Designing a nanobody against chemotaxis protein CheY

A lone methionine sits on a helix, in a patch of surface otherwise rich in alanines and other small residues. That patch is our site on CheY from Sphingomonadaceae, a response regulator of bacterial chemotaxis.

The target sequence: MTPEKILVAPSPLIAIVDDDSGVRGSLDSLLRSAGMRGIGFAHAEDLLASTFSERVACVVTDLHMPGMTGLELQSEMTRRGCAAPVILMTAFPTEAAQNQAMAGGATAFLVKPIDPDALLDAIESVLP

Our starting nanobody: QVQLQESGGGLVQPGGSLRLSCIASGRDEKIHNRGWFRQVPGKERTFVSGILPNGKTTYYVNSVKGRFTISRDRAKNTVYLQMNSLKPEDTAVYYCAAREPPPRPIYWGQGTQVTVSS

Every structure and every effect on binding here comes from computation, not from experiment. Each variant is compared with the parent sequence, meaning the best design so far. Mutations are always in the nanobody, whose variable loops are CDR1, CDR2 and CDR3, and numbering runs sequentially along each chain.

1. We begin in CDR3, with arginine 99 to leucine and isoleucine 106 to threonine. The result is a predicted loss. Neither this variant nor the starting nanobody can be placed reliably on CheY, so we have no contacts with which to explain it. We keep the starting sequence.

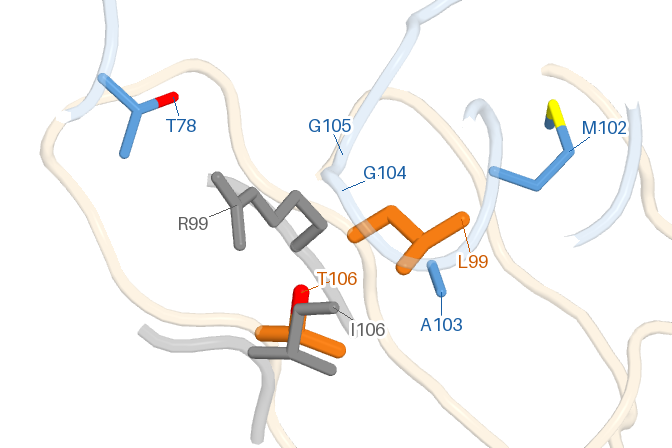
Arginine 99 to leucine and isoleucine 106 to threonine near CheY Met102, Ala103 and Gly105, with old side chains gray, new ones orange and target residues blue. These views use one predicted model apiece and draw its polar contacts as dashes; some don't hold up in repeat predictions, and the text doesn't count them.

2. In CDR1, histidine 32 to asparagine and asparagine 33 to valine together are predicted to strengthen binding. The nanobody now takes up a well-defined position, yet neither new residue makes a lasting contact with CheY. The benefit may be indirect, perhaps through the shape of the loop. This becomes the parent sequence.

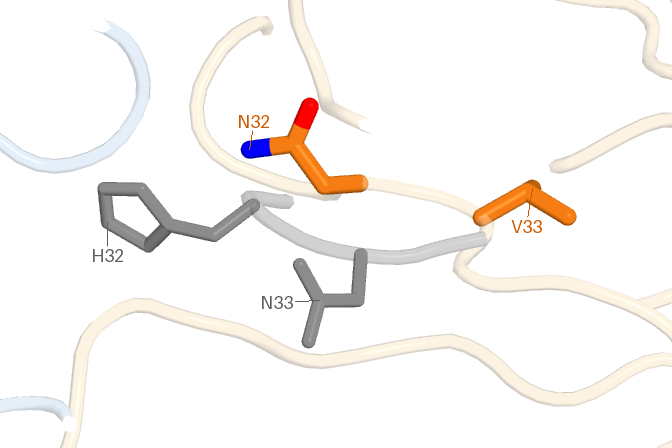
Histidine 32 to asparagine and asparagine 33 to valine, with the old binder laid onto the new pose and no target residue close enough to draw.

3. Proline 102 to glycine, in CDR3, leaves predicted binding essentially unchanged. The proline rests against CheY Ala83 and Pro85, whereas glycine only grazes Pro85. That bit of packing apparently counts for little, and the parent sequence stands.

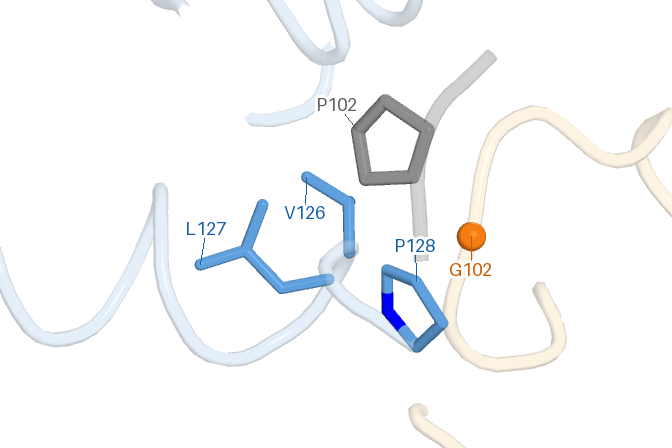
Proline 102 to glycine, with the old binder laid onto the new pose, near CheY Val126, Leu127 and Pro128.

4. Tyrosine 59 to asparagine, in CDR2, gives a predicted gain. The tyrosine lies against CheY Leu110, while the smaller asparagine just brushes CheY Gln98. The binder's Arg99 also loses its hydrogen bond to the backbone of CheY Gly105. These thinner contacts do not explain the improvement, but the asparagine is carried forward.

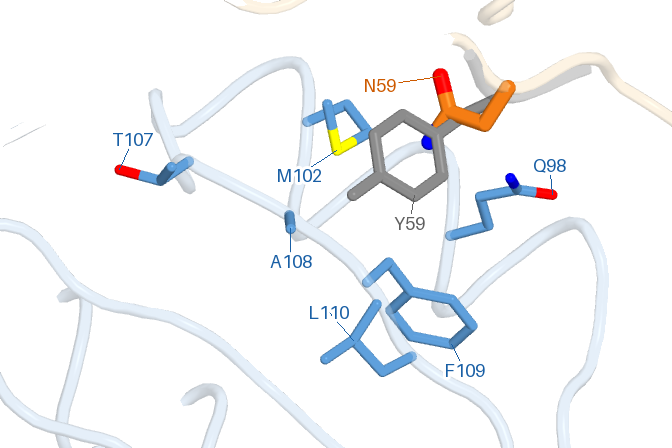
Tyrosine 59 to asparagine beside CheY Gln98, Ala108 and Leu110.

5. Now take three CDR2 mutations: asparagine 54 to arginine, lysine 56 to arginine and threonine 57 to serine. Binding is predicted to strengthen. Where Asn54 hardly reaches CheY Asp121, the long arginine lies along CheY Ser125 and hydrogen bonds to the target backbone at Glu124, Ser125 and Leu127. Carbonyls at the end of a helix are natural partners for arginine. The binder's Ser57 keeps the threonine's hydrogen bond to Asp121, and the backbones of Arg56 and Ser57 now bond to that aspartate too. We adopt all three, with the credit shared.

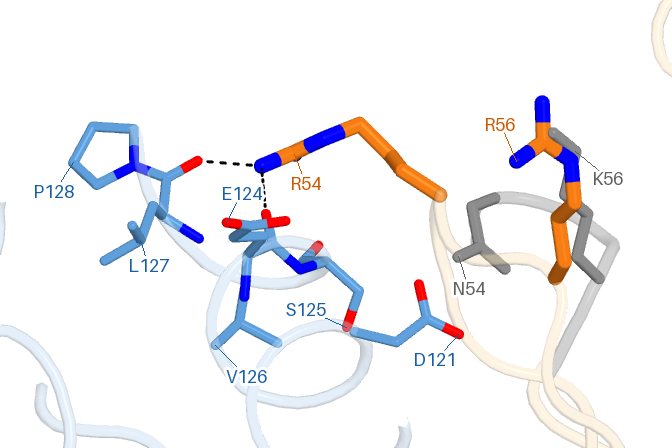
Asparagine 54 to arginine and lysine 56 to arginine beside CheY Asp121, Glu124, Ser125 and Leu127.

6. Arginine 34 to methionine in CDR1, with arginine 99 to glutamine in CDR3, brings a large predicted loss. Arg34 hydrogen bonds to the backbone of CheY Ala106 and Thr107; methionine, with no side-chain donor, makes no lasting contact. Glutamine preserves both the bond and the packing that Arg99 has with CheY Gly105. Suspicion therefore falls on position 34, although it is not tested alone. Neither mutation is kept.

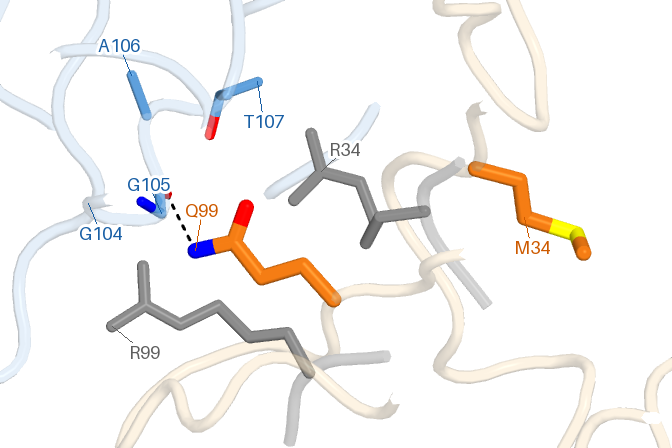
Arginine 34 to methionine and arginine 99 to glutamine beside CheY Gly105, Ala106 and Thr107.

7. Glycine 55 to tyrosine, in CDR2, is predicted to weaken binding sharply. The glycine sits at the edge of contact with CheY Asp121 and Ser125. Tyrosine finds no stable partner, and its neighbors Arg56 and Ser57 lose their backbone bonds to Asp121. Glycine probably permits a turn that aims those backbone groups at the aspartate. It stays.

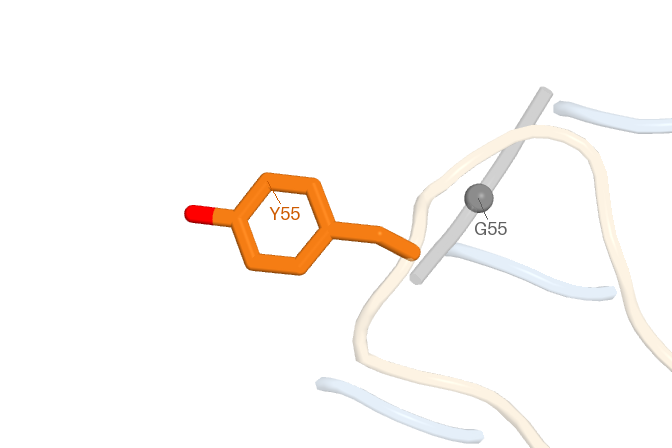
Glycine 55 to tyrosine, with the old binder laid onto the new pose and no target residue within drawing range.

8. Still in CDR2, we try leucine 52 to phenylalanine and arginine 54 to valine. The predicted loss is large, and the nanobody's placement becomes uncertain. In the parent sequence, Leu52 fits against CheY Asp121 and Ala122, while Arg54 bonds to the end of that helix. A ring may be too bulky, and valine's side chain cannot donate hydrogen bonds, so either could be responsible. We set both aside.

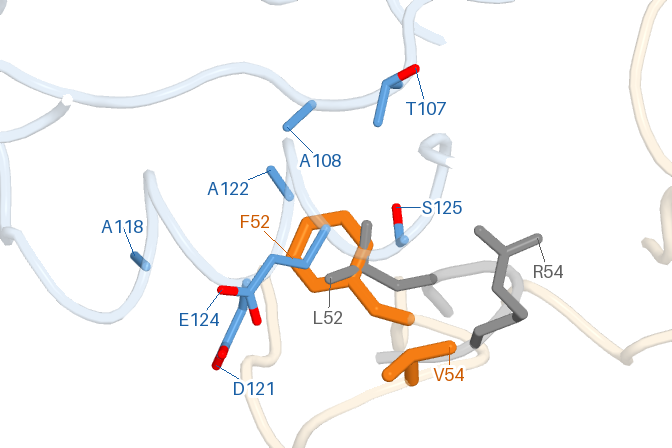
Leucine 52 to phenylalanine and arginine 54 to valine near CheY Asp121, Ala122 and Ser125.

9. Asparagine 59 to tyrosine in CDR2 and isoleucine 106 to asparagine in CDR3 yield a predicted gain. Asn59 has no regular partner by now, and the restored tyrosine leans on CheY Ala108. At binder position 106, packing against CheY Ala103 and Gly105 gives way to hydrogen bonds with the backbone of CheY Met102 and Ala103. An amide plausibly suits this accessible backbone, though its effect cannot be separated from the tyrosine's. Both enter the parent sequence.

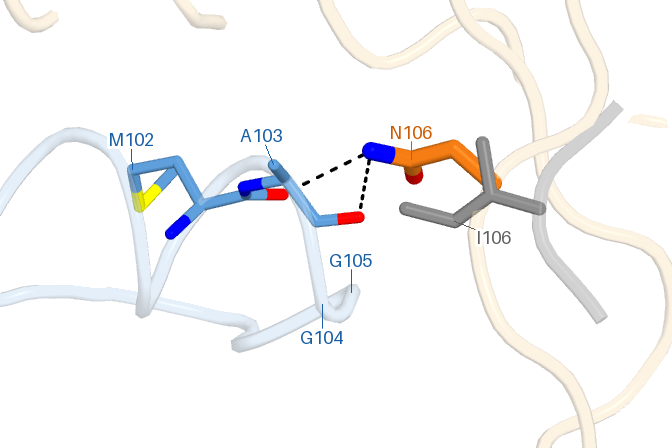
Isoleucine 106 to asparagine beside CheY Met102, Ala103 and Gly105.

10. Arginine 54 to glutamine, glycine 55 to serine and asparagine 106 to tyrosine are together predicted to weaken binding. Gln54 merely skims CheY Ser125, giving up the arginine's bonds. Ser55 gains a bond to CheY Asp121, but the backbones of binder residues 56 and 57 lose theirs, as they do with tyrosine at 55. Tyr106 still bonds to CheY Met102 but trades the bond to Ala103 for packing, and binder Arg34 loses its bond to CheY Ala106. The new contacts seem not to repay the lost ones, and we keep the parent sequence.

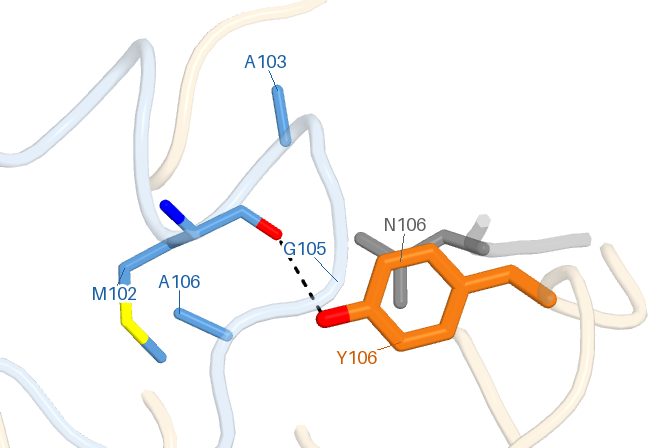
Asparagine 106 to tyrosine beside CheY Met102, Ala103, Gly105 and Ala106.

11. With leucine 52 to phenylalanine, arginine 56 to glutamine and arginine 99 to leucine, we see a large predicted loss. No dependable complex emerges. The replaced residues contact CheY around Asp121 and at Gly105, so several things could be disturbed. Phenylalanine 52 is shared with variant 8, which makes it the leading suspect. Nothing is carried forward.

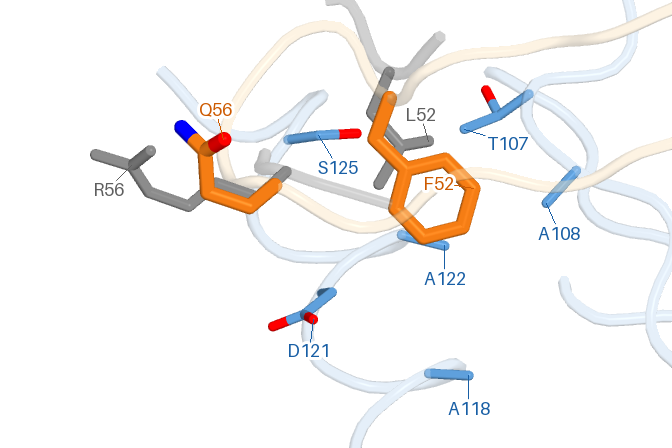
Leucine 52 to phenylalanine and arginine 56 to glutamine near CheY Asp121, Ala122 and Ser125.

12. Next come leucine 52 to threonine and proline 102 to arginine. Binding is predicted to weaken greatly, again without a trustworthy placement. In the parent sequence, Leu52 covers CheY Asp121, Ala122 and Ser125, and Pro102 meets CheY Ala83 and Pro85. Threonine may be too short and polar to stand in for leucine, or arginine may sit poorly against that nonpolar loop. Both are dropped.

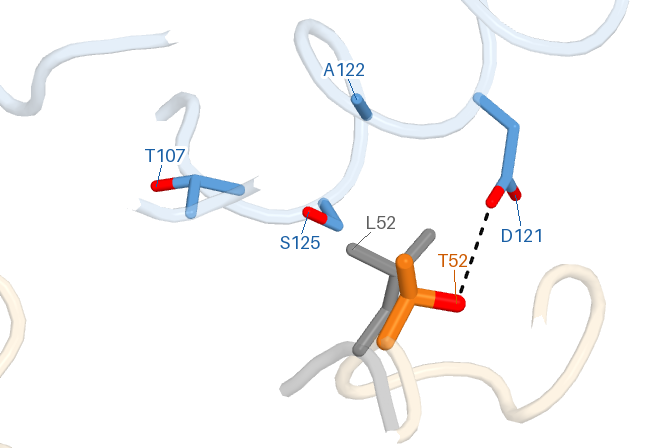
Leucine 52 to threonine near CheY Thr107, Asp121, Ala122 and Ser125.

13. Lysine 30 to aspartate in CDR1 joins arginine 99 to leucine and proline 102 to glycine in CDR3, for a predicted gain. Position 30 has no persistent contact before or after. Leu99 gives up the arginine's hydrogen bond but nestles against CheY Ala103 and Gly105, a reasonable surface for a nonpolar side chain. Gly102 touches the target only lightly, while the binder's Pro101 takes over the packing on CheY Pro85. All three are kept. Notice that leucine 99 also appears in variants 1 and 11: a group's result is no verdict on each member.

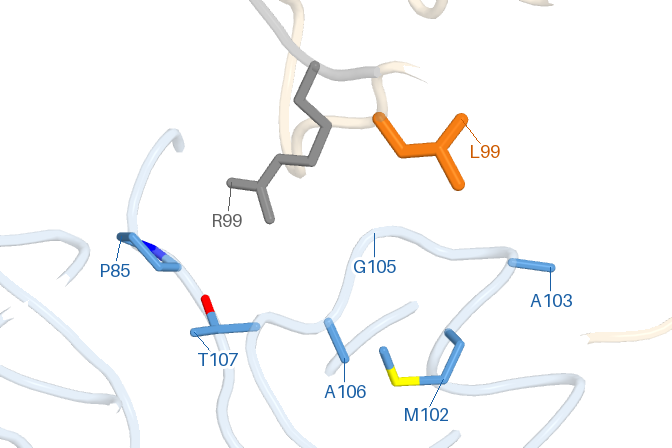
Arginine 99 to leucine beside CheY Met102, Ala103 and Gly105.

14. Serine 57 to lysine, proline 101 to serine and proline 103 to leucine produce a large predicted loss. Lys57 forfeits the serine's bonds to CheY Asp121, and neighboring Arg56 loses its backbone bond there. In CDR3, the prolines' packing on CheY Pro85 and Gly81 disappears. The binder's Arg104 picks up bonds to the backbone of CheY Cys82 and Ala84, but the gains apparently cannot offset disruption in both loops. The parent sequence remains.

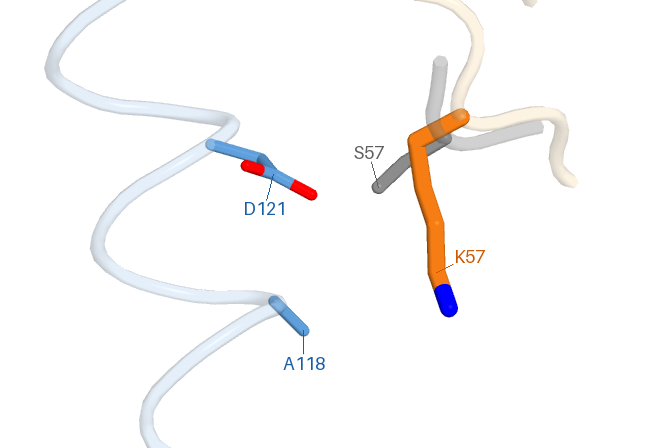
Serine 57 to lysine beside CheY Ala118 and Asp121.

15. Here each loop takes one mutation: glutamate 29 to serine, proline 53 to tryptophan and glutamate 100 to glycine. The variant is predicted to strengthen binding. Ser29 and Trp53 hold no consistent contact, and Gly100 scarcely meets CheY Gly105. Elsewhere, binder Asn32 bonds to CheY Ser125, Arg56 forms a salt bridge with CheY Asp121, and Tyr59 bonds to the backbone of CheY Thr107. In exchange, binder Arg34, Leu52 and Arg54 lose contacts with CheY Thr107, Asp121 and Leu127, respectively. The loops may be settling into a better fit, and we adopt all three mutations.

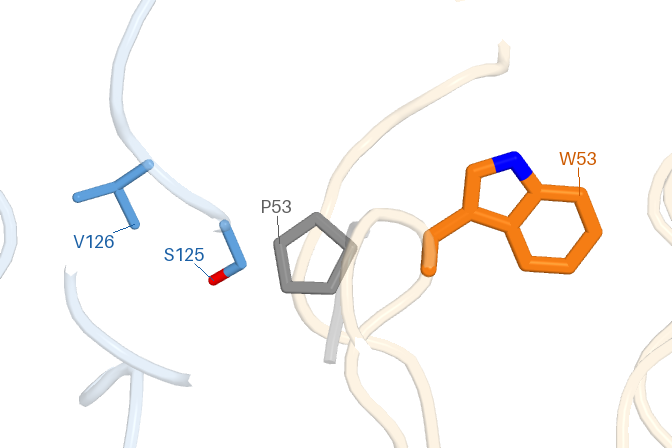
Proline 53 to tryptophan near CheY Ser125 and Val126.

16. Asparagine 32 to threonine, arginine 56 to histidine and tyrosine 59 to methionine leave predicted binding about level. The newly gained hydrogen bonds and salt bridge go, although His56 retains the backbone bond to CheY Asp121. Thr32 now rests on CheY Val126, and Met59 on CheY Met102 and Ala108, with further packing from binder Val33 and Leu52. Nonpolar contact seems to make up for the polar losses. The parent sequence is retained.

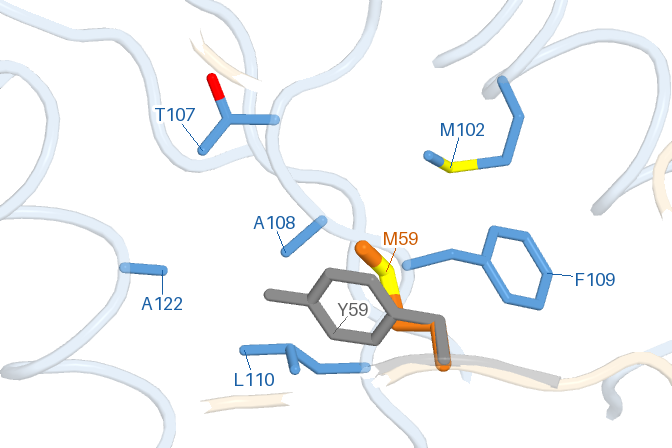
Tyrosine 59 to methionine beside CheY Met102, Thr107 and Ala108.

17. For asparagine 32 to methionine, tyrosine 59 to phenylalanine and leucine 99 to isoleucine, the prediction is no appreciable change. Met32 lets go of CheY Ser125. Phe59 stays against CheY Ala108 but lacks the hydroxyl to bond with Thr107, and Ile99 sits on CheY Gly105. Added packing by binder Ile31, Val33 and Leu52 may balance the missing bonds. These mutations are not taken up.

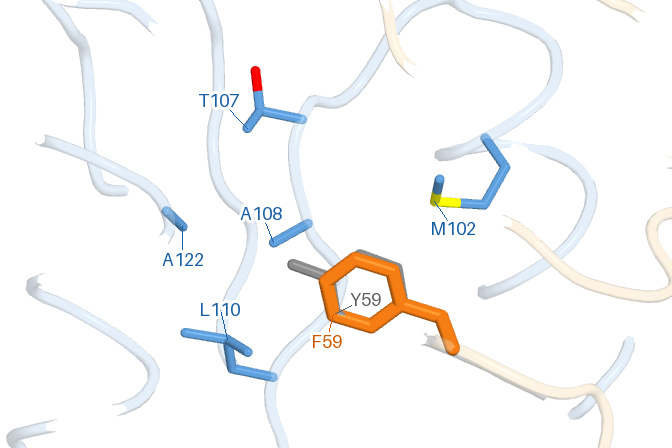
Tyrosine 59 to phenylalanine beside CheY Thr107, Ala108 and Leu110.

18. Leucine 52 to lysine and arginine 54 to tyrosine, in CDR2, are predicted to weaken binding severely. The complex is no longer well defined. Lysine would put a charge where leucine tucks against CheY Thr107, Ala122 and Ser125, and tyrosine may be unable to reproduce the arginine's bond to the Ser125 backbone. We cannot separate these effects, and we keep neither mutation.

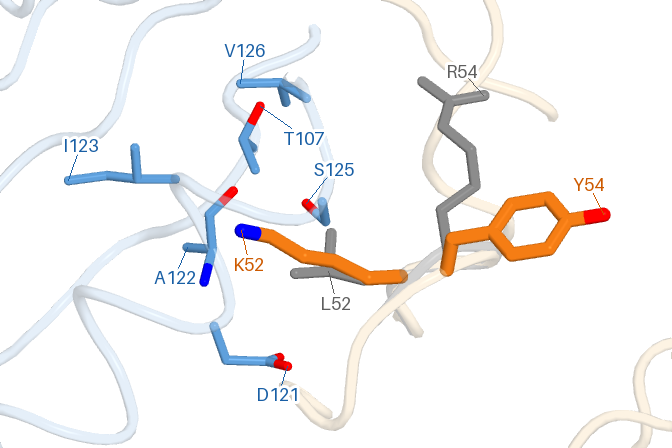
Leucine 52 to lysine and arginine 54 to tyrosine, with the variant laid onto the earlier design's pose, near CheY Thr107, Ala122 and Ser125.

The best design overall is variant 15, with a confidently modelled interface and a large predicted gain over the start.

Its sequence: QVQLQESGGGLVQPGGSLRLSCIASGRDSDINVRGWFRQVPGKERTFVSGILWRGRSTYYVNSVKGRFTISRDRAKNTVYLQMNSLKPEDTAVYYCAALGPGPRPNYWGQGTQVTVSS

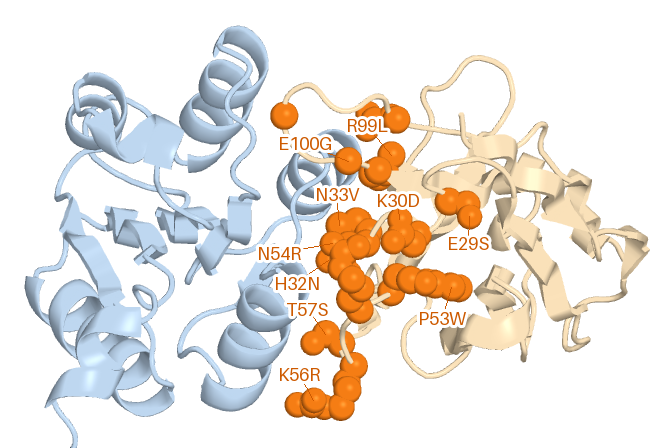
The whole final complex, with CheY pale blue, the nanobody pale orange and side chains that differ from the start as orange spheres.

So what does this target want? The predictions favor a CDR2 fitted to the CheY helix bearing Asp121 and Ser125. In the binder, that means leucine at 52 for packing, arginine at 54 to reach the target backbone, glycine at 55 for the turn, and a small hydroxyl side chain at 57. The backbones of 56 and 57 hold Asp121, while the salt bridge from Arg56 appears replaceable. Binder positions 32 and 59 are more forgiving, accepting polar or nonpolar residues in the combinations tried.

Across the rest of the site, the modelled interface relies largely on packing. The binder's framework residues Phe37 and Phe47 meet CheY Met102, the methionine we began with. Binder Thr46, Tyr60 and Val61 engage the same helix, though no variant tests these framework positions. In CDR3, prolines 101 and 103 lie against the CheY loop from Gly81 to Pro85, and the favored sequence has an aliphatic residue at 99 and asparagine at 106.

The predictions argue most directly against a bulky residue at binder position 55. On the evidence of combined mutations, they also discourage replacing Leu52, Arg54, Ser57, Arg34 or those two prolines. Above all, they favor keeping the CDR2 backbone bonded to CheY Asp121, since every variant that gives up those bonds is a predicted loss.